Researcher: What surface of the target, a bacterial META domain protein, does this nanobody cover?

The target sequence is: MRWMATLLMVCALATGCESDKDNGGGGKLVGTKWRLQAWSASSLDPTRFNITAEFGDAQISGTAAVNLYGGPYTASDGNFSVGDLYITQMAGSEAAMRAEAIYMDLLGQARHYEVTGTTLTLRNASHQTTLVFRSTGQKIPEF

The starting nanobody is: QVQLQESGGGLVQPGGSLRLSCAASGTILSGRYMGWYRQAPGKERELVASINSGGGRIYAESVEGRFTISRDNVKNTLYLQMNSLKPEDTAMYYCRDIITDSWGQGTQVTVSS

Modelled complex:
């Protein structure tokens, strides 16, 4: 809306003001790294667990609370999916193993993505937000 | 209430194949996050493979390329096709509805020469 009503004071807040233009597409995932901050599950706080997602050219990988996981993904124009995933077989606490199962189910249901600033949002086929991540790394420079 | 019944276990030589079945009653498996777990003597129960409501599959690295999970919605049955079996695959195998934490009673798989 008002962009620049008071340019200098807005400069002090500029990082929070610009928002909004082109939230229709997905943004770029390749080379990005994320940590889970919120999910649609109701009983566990996901920030208590080490749940991460890193995106290569065609591969997602990360830690699913207890185990490492990886596999193929596609992302284009706001559409997202993962293919068959592979996971290690370490044991963890009951709470961490439950968090891992919840995460892997919600990740497998994801059909849409959006990158806005330092936030990655995944949504299911009904466009309901199921996973929200915060950036932990630098994007690879484009040439 | 969900009841899960595994079958298809047995004794097989290394390199052999088995197909496990999990018949469900009291629920419909379509649209559920279902999995196969195994427990070897003296070890903790571990995920082998799972399939979510959209058909996405997750495999333990130890079974990559050898096992295939599938679901037949008409027969209301979950399957685990196990190929190229190794002695370390010896375990009790359990079917699980992962979200409700409902387990079957298990079927024994023994891989021995």
């Amino acid at each position: 809306m008002r962009w620049m009503a008071t340019l200098l004071m807005v400069c002090a807040l500029a990082t929070g003001c610009e928002s909004d233009k082109d939230n229709g597409g997905g943004g770029k995932l390749v080379g990005t790294k994320w940590r889970l901050q919120a999910w649609s599950a109701s009983s566990l706080d996901p920030t208590r667990f080490n749940i991460t997602a890193e995106f290569g050219d065609a591969q997602i990988s990360g830690t699913a609370a207890v185990n490492l996981y990886g596999g193929p993904y596609t992302a284009s124009d706001g559409n997202f999916s993962v293919g068959d995933l592979y996971i290690t077989q370490m044991a963890g606490s009951e709470a961490a193993m439950r968090a891992e199962a919840i995460y892997m189910d919600l990740l497998g249901q994801a059909r849409h993505y959006e990158v806005t600033g330092t936030t990655l949002t995944l949504r299911n086929a009904s466009h309901q937000t199921t996973l929200v991540f915060r950036s932990t790394g630098q994007k690879i420079p484009e040439f | 209430q969900v009841q899960l019944q595994e079958s298809g276990g047995g004794l097989v030589q290394p390199g052999g194949s088995l197909r496990l079945s999990c018949a469900a009653s009291g629920t419909i498996l379509s649209g559920r996050y279902m999995g196969w777990y195994r427990q070897a003597p003296g070890k903790e129960r571990e995920l082998v493979a799972s399939i979510n409501s959209g058909g996405g599959r997750i495999y333990a690295e130890s079974v990559e390329g050898r096992f295939t999970i599938s679901r037949d919605n008409v027969k209301n049955t979950l399957y685990l096709q196990m190929n190229s079996l190794k002695p370390e695959d010896t375990a009790m195998y359990y079917c699980r509805d992962i979200i409700t934490d409902s387990w079957g009673q298990g079927t024994q798989v023994t891989v021995s020469s």

Modeller: It covers an exposed strand, the adjoining loops and a neighbouring helix. Binder R57, Y59 and E61 pair their backbones with target L85 and I87, while binder Y33 and I58 lie against the helix. Numbering runs sequentially along each chain and follows no antibody scheme. All the structures and effects here are computed predictions, untested by experiment.

Researcher: In CDR3, I98 only grazes target A101. What does I98P do?

Modeller: It comes out behind the starting design in the prediction. Proline sits closer against target A101, binder L47 meets target I87, and binder R96 forms a salt bridge with target E94. These added contacts don't explain the loss. The starting design remains the parent, meaning the best design so far, from which each variant is made.

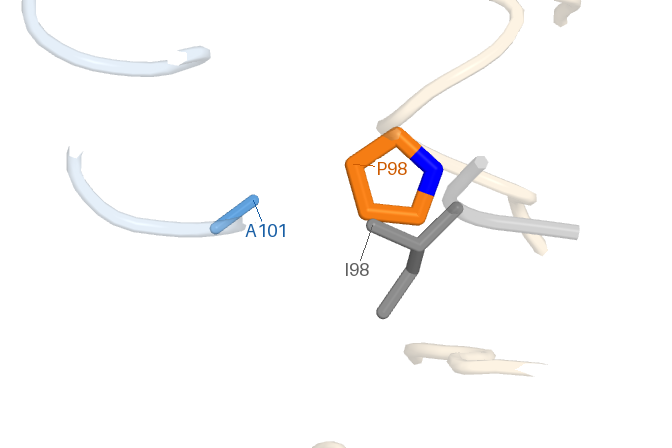
I98P beside target A101, with the old side chain gray, the new one orange and target residues blue. Each close-up shows one of several predicted models, with close polar atoms joined by dashes; the description keeps to bonds found in a majority of the models.

Researcher: G56 in CDR2 has no lasting contact with the target. What about G56K?

Modeller: That is predicted to strengthen binding, so K56 joins the parent. The lysine hydrogen-bonds to target S81 and the V82 backbone, and rests against V82 and G108. Binder N52 and R57 also gain hydrogen bonds, to target M104 and D84 respectively. The longer reach probably outweighs any repulsion from target R111 nearby.

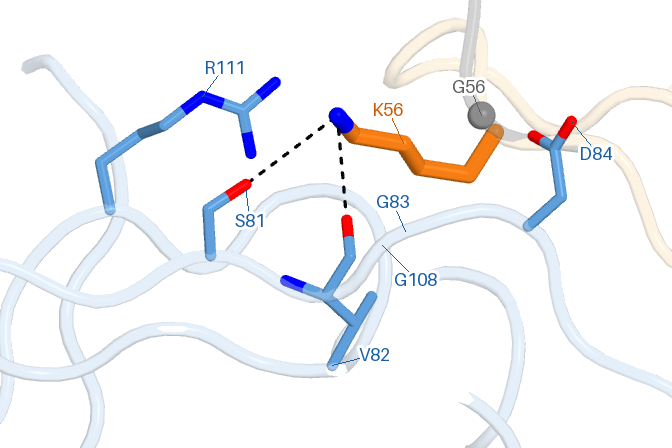
G56K among target S81, V82, G83, D84, G108 and R111.

Researcher: And I99L, where the CDR3 isoleucine just brushes target R98?

Modeller: It gives a large predicted gain and is carried forward. L99 makes a backbone hydrogen bond to target R98 and lies against A101. Leucine branches farther from the backbone than isoleucine, which may let the loop settle closer to the helix.

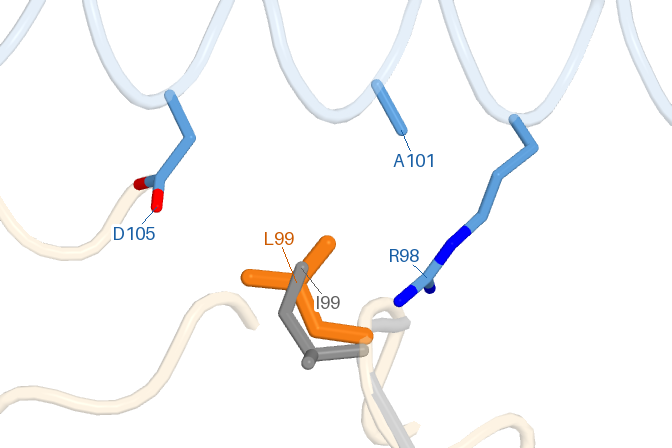
I99L with target R98, A101 and D105.

Researcher: Take S53N, Y59I and L99K together. In the parent, S53 hydrogen-bonds to target D105 and Q109, Y59 pairs with the strand and touches target Y86, and L99 holds target R98 and A101.

Modeller: The combination is predicted to destabilize the complex severely. The variant cannot be placed reliably, so its contacts are unknown. Losing an aromatic ring and putting a charge at a nonpolar contact could both hurt, but no single substitution can be blamed.

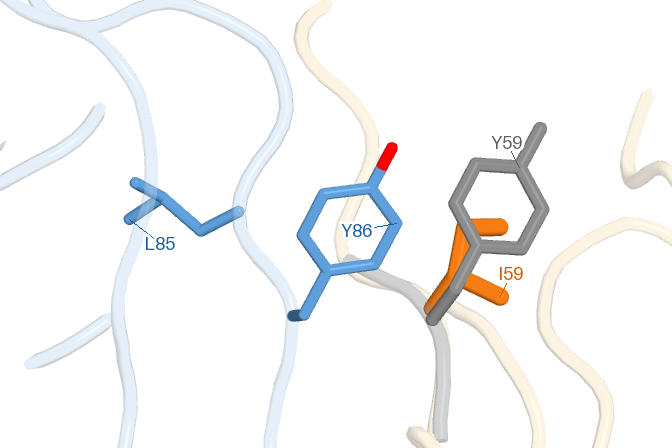
Y59I beside target L85 and Y86.

Researcher: T100 in CDR3 makes no consistent target contact. How does T100L fare?

Modeller: It falls far behind in the prediction. Leucine finds no steady partner either, so the contacts offer no explanation. An effect on the loop's shape is one possibility.

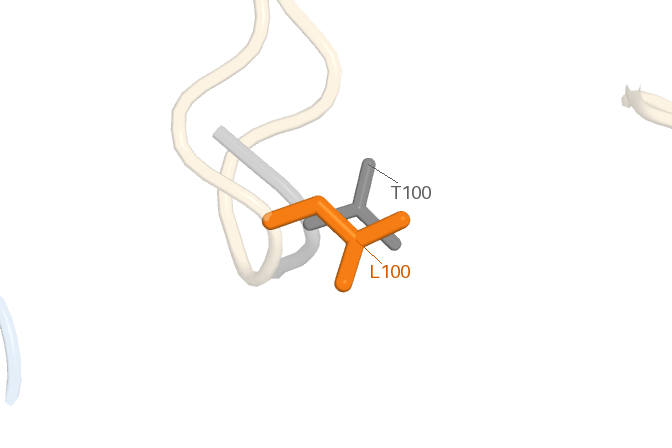
T100L, with no target residue near enough to draw.

Researcher: What about L29I, G31N and N52T? Neither CDR1 residue engages the target, while N52 in CDR2 hydrogen-bonds to the backbone of target M104 and touches D105.

Modeller: Together they are predicted to stabilize the complex, and all three enter the parent. I29 and N31 still make no lasting contact. T52 stays against target D105 but gives up the hydrogen bond, and binder I58 now reaches target L85. CDR2 may be seated better, though the credit cannot be divided among the substitutions.

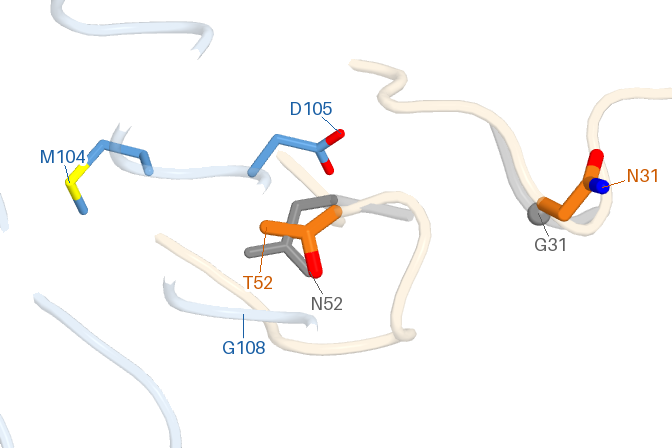
N52T and G31N, with target M104, D105 and G108.

Researcher: R57 forms a salt bridge with target D84, I58 nestles against target L85, I87 and M104, and binder Y59 runs along the strand. What happens with R57G, I58P and Y59K?

Modeller: Binding is predicted to weaken sharply, and no dependable arrangement emerges. Glycine removes the salt bridge, proline suits strands poorly, and lysine replaces the ring beside target Y86. Together they plausibly undo the backbone pairing.

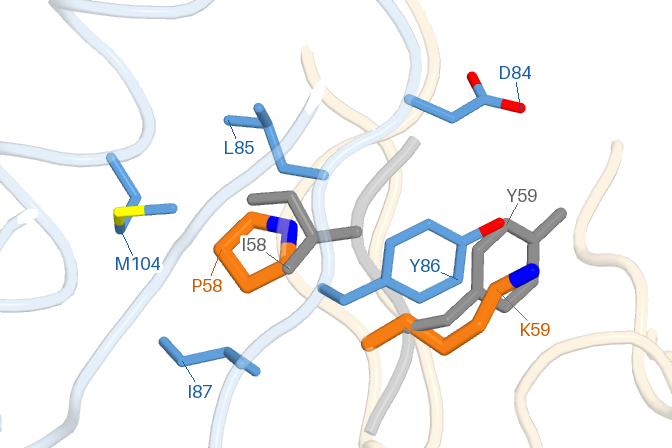
I58P and Y59K, laid onto the parent's pose, with target D84, L85, Y86, I87 and M104.

Researcher: Consider G54F, I58P and L99Q. The G54 backbone hydrogen-bonds to target R111, I58 occupies its nonpolar patch, and L99 contacts target R98, A101 and I102.

Modeller: This is a large predicted loss, with the binder's position left uncertain. I58P again appears in a variant that fares badly, but a bulky ring replacing glycine or a polar group replacing leucine could also be responsible.

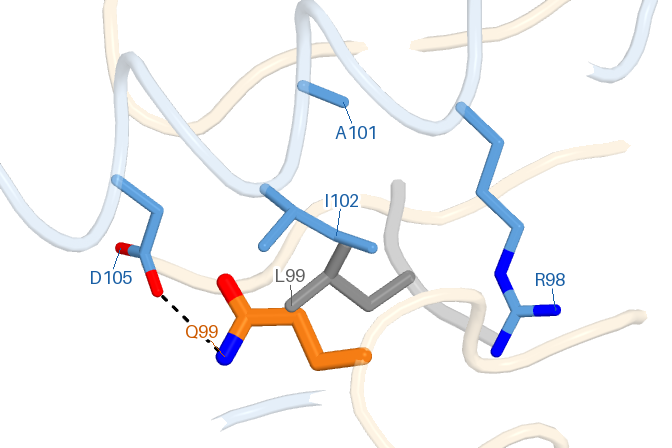
L99Q with target R98, A101, I102 and D105.

Researcher: And Y33F, T52V and R57T? Y33 leans on target A101 and D105, T52 also touches D105, and R57 engages target D84 and L85.

Modeller: The variant comes out far behind in the prediction, with no trustworthy placement. Two substitutions remove hydroxyls near acidic target D105, and the third removes the charge facing D84. The lost polar character may matter, but these effects aren't separated.

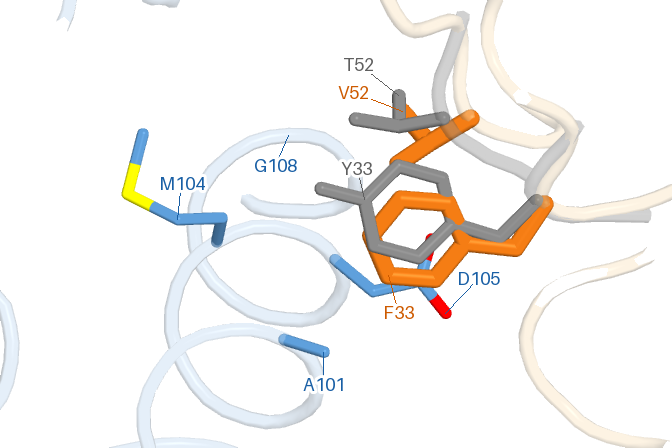
Y33F and T52V, overlaid on the parent's pose, with target A101, M104, D105 and G108.

Researcher: S53 hydrogen-bonds to target D105 and Q109 through its hydroxyl, and to D105 through its backbone. What does S53R do?

Modeller: It is predicted to weaken binding. Arginine keeps the backbone bond, touches both residues and forms a salt bridge with target D105. However, the hydroxyl's bonds disappear, binder I58 loses target L85, and binder L99 loses target A101. The charge pair apparently doesn't make up for serine's close fit.

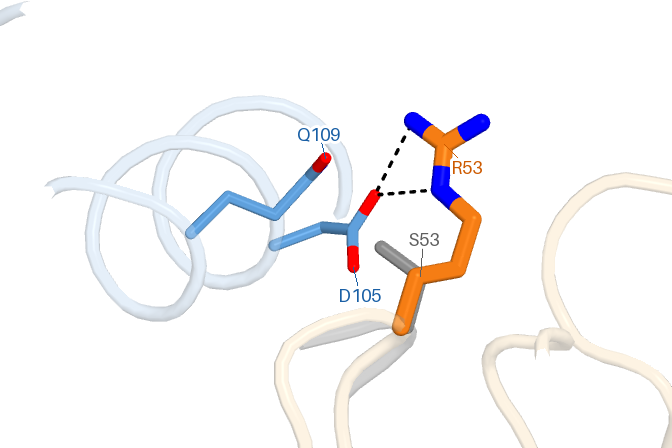
S53R beside target D105 and Q109.

Researcher: What if that serine, with the same partners, is changed by S53I?

Modeller: The predicted loss is large. Isoleucine keeps the backbone bond and touches target D105, while binder K56 no longer rests against target V82, nor binder I58 against target L85. Unlike arginine, it offers nothing polar in place of the hydroxyl, which may explain the heavier cost.

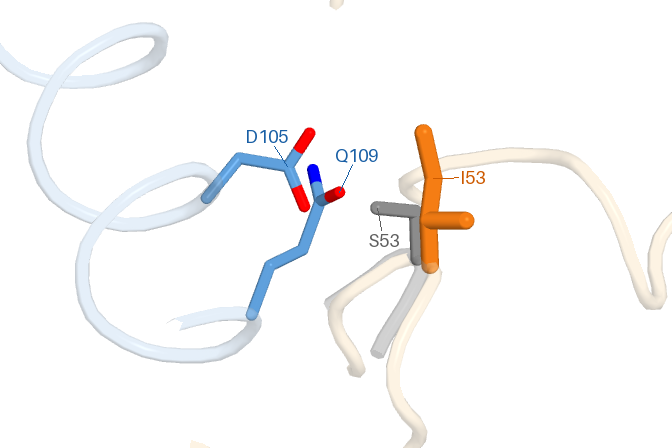
S53I beside target D105 and Q109.

Researcher: S30 in CDR1 has no regular partner on the target. Does S30G matter?

Modeller: The prediction is essentially unchanged, and the parent keeps serine. Glycine has no partner either, consistent with a position outside the interface.

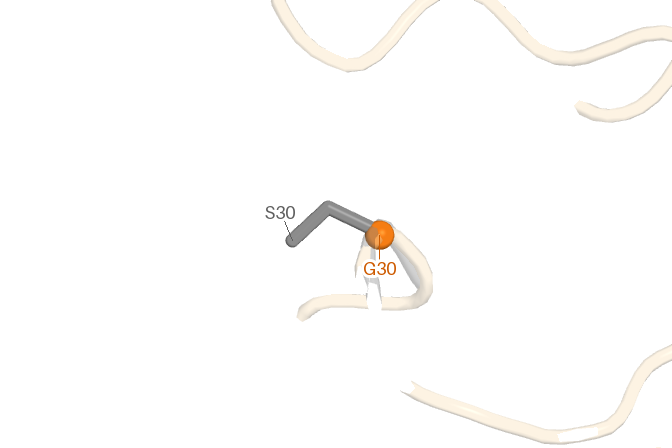
S30G, with no target residue within drawing distance.

Researcher: How about Y33A, K56R and R57K? Y33 touches target A101 and D105, K56 bonds to target S81 and V82, and R57 has its salt bridge to target D84.

Modeller: They are predicted to destabilize the complex greatly. A33 only skims target D105. R56 keeps the bond to target V82 but not S81, and K57 keeps the strand pairing without the salt bridge. Hydrogen bonds from binder S53 to target Q109 and binder L99 to target R98 also go. The modelled grip seems to loosen on both strand and helix.

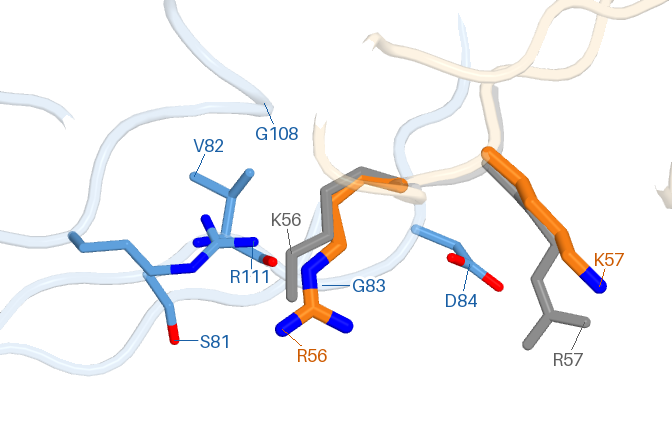
K56R and R57K among target S81, V82, G83, D84, G108 and R111.

Researcher: Binder T52 rests against target D105. What does T52Q do?

Modeller: It is predicted to weaken binding substantially. Glutamine hydrogen-bonds to the backbone of target M104, as the starting asparagine does, but leaves D105. Binder G54 loses its bond to target R111, binder I58 loses target L85, and binder L99 loses target A101. Being longer than threonine or asparagine, glutamine may push its neighbours out of place.

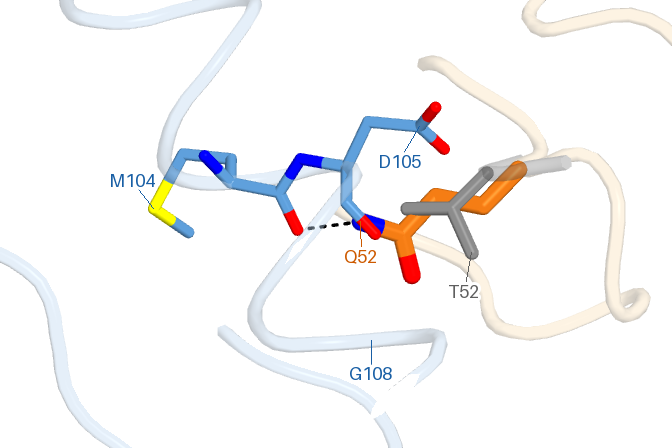
T52Q with target M104, D105 and G108.

Researcher: Suppose K56R and R57K again replace the partners of target S81 and D84, this time alongside S30G, away from the interface.

Modeller: That comes out behind the parent in the prediction, though less severely than the combination with Y33A. G30 touches nothing on the target, and the bond to target S81 and the salt bridge to D84 are again missing. Since S30G alone is neutral, the swapped pair probably causes the loss despite preserving charge. The comparison also suggests that Y33A carries a cost of its own.

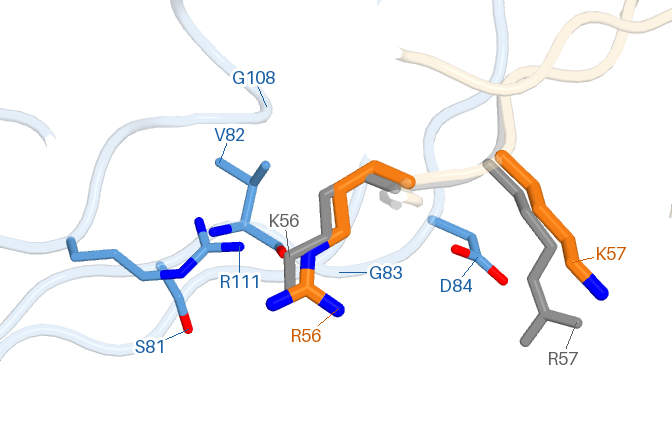
K56R and R57K beside target S81, V82, G83, D84, G108 and R111.

Researcher: L99 bonds through its backbone to target R98 and lies against A101 and I102. What about L99N?

Modeller: The result is a predicted loss. Asparagine gives up all three contacts and merely brushes target D105. Its shape resembles leucine's, but its polar amide probably suits this nonpolar patch of the helix poorly.

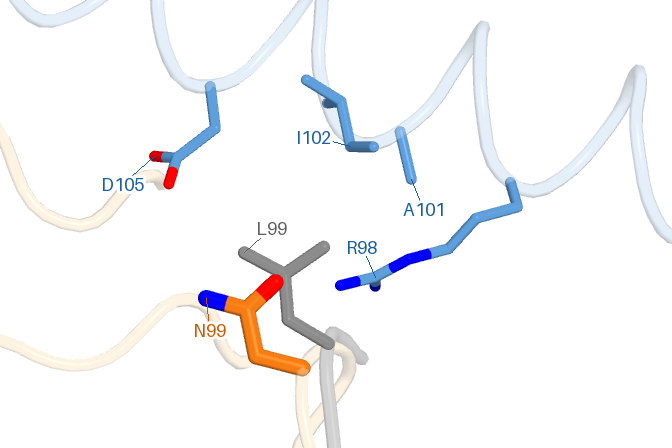
L99N with target R98, A101, I102 and D105.

Researcher: And S53L, I58Y and L99F? The serine bonds to target D105 and Q109, the isoleucine sits among target L85, I87 and M104, and the leucine covers target A101 and I102.

Modeller: They are predicted to destabilize the complex heavily, leaving no reliable picture of the contacts. All three add bulk and one removes a bonding hydroxyl, so crowding and lost hydrogen bonds are plausible causes, though their shares are unknown.

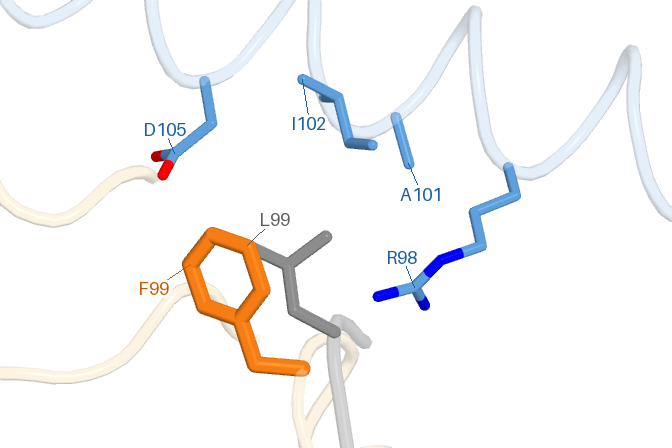
L99F, laid onto the parent's pose, with target R98, A101, I102 and D105.

Researcher: Which design is best overall?

Modeller: The one carrying L29I, G31N, N52T, G56K and I99L. It comes out far ahead of the start in the prediction, and its interface is modelled with confidence.

Its sequence is: QVQLQESGGGLVQPGGSLRLSCAASGTIISNRYMGWYRQAPGKERELVASITSGGKRIYAESVEGRFTISRDNVKNTLYLQMNSLKPEDTAMYYCRDILTDSWGQGTQVTVSS

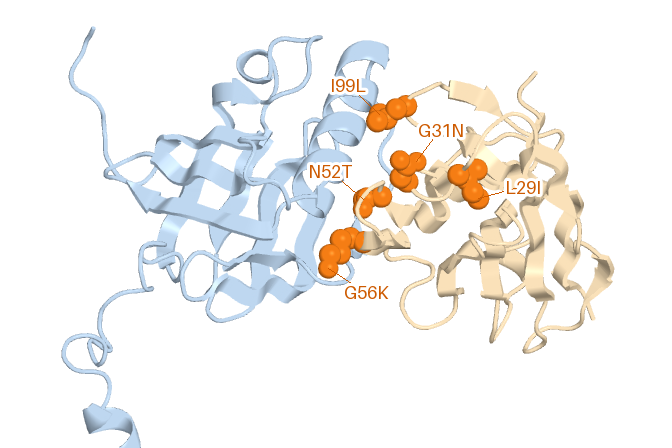
The whole final complex, with the target pale blue, the binder pale orange and the side chains that differ from the start as orange spheres.

Researcher: So what does this target want from a binder?

Modeller: The predictions favor keeping the backbone pairing of binder R57, Y59 and E61 with target L85 and I87, supported by framework contacts to target Y86 and Q89. Along that stretch of the binder, they favor arginine at 57 for target D84, isoleucine at 58 for the nonpolar patch and tyrosine at 59 against target Y86. The evidence for these, and for binder Y33 and G54, comes only from combined substitutions.

Single substitutions point to a small hydroxyl side chain at binder position 53 for target D105 and Q109, a compact residue at 52, lysine at 56 to reach target S81 and V82, and leucine at 99 against target A101 and I102. The predictions disfavor long side chains at 52, bulk at 53, polar residues at 99, proline at 98 and probably 58, and leucine at 100. An added salt bridge or hydrogen bond doesn't appear to pay when neighbouring contacts are lost with it.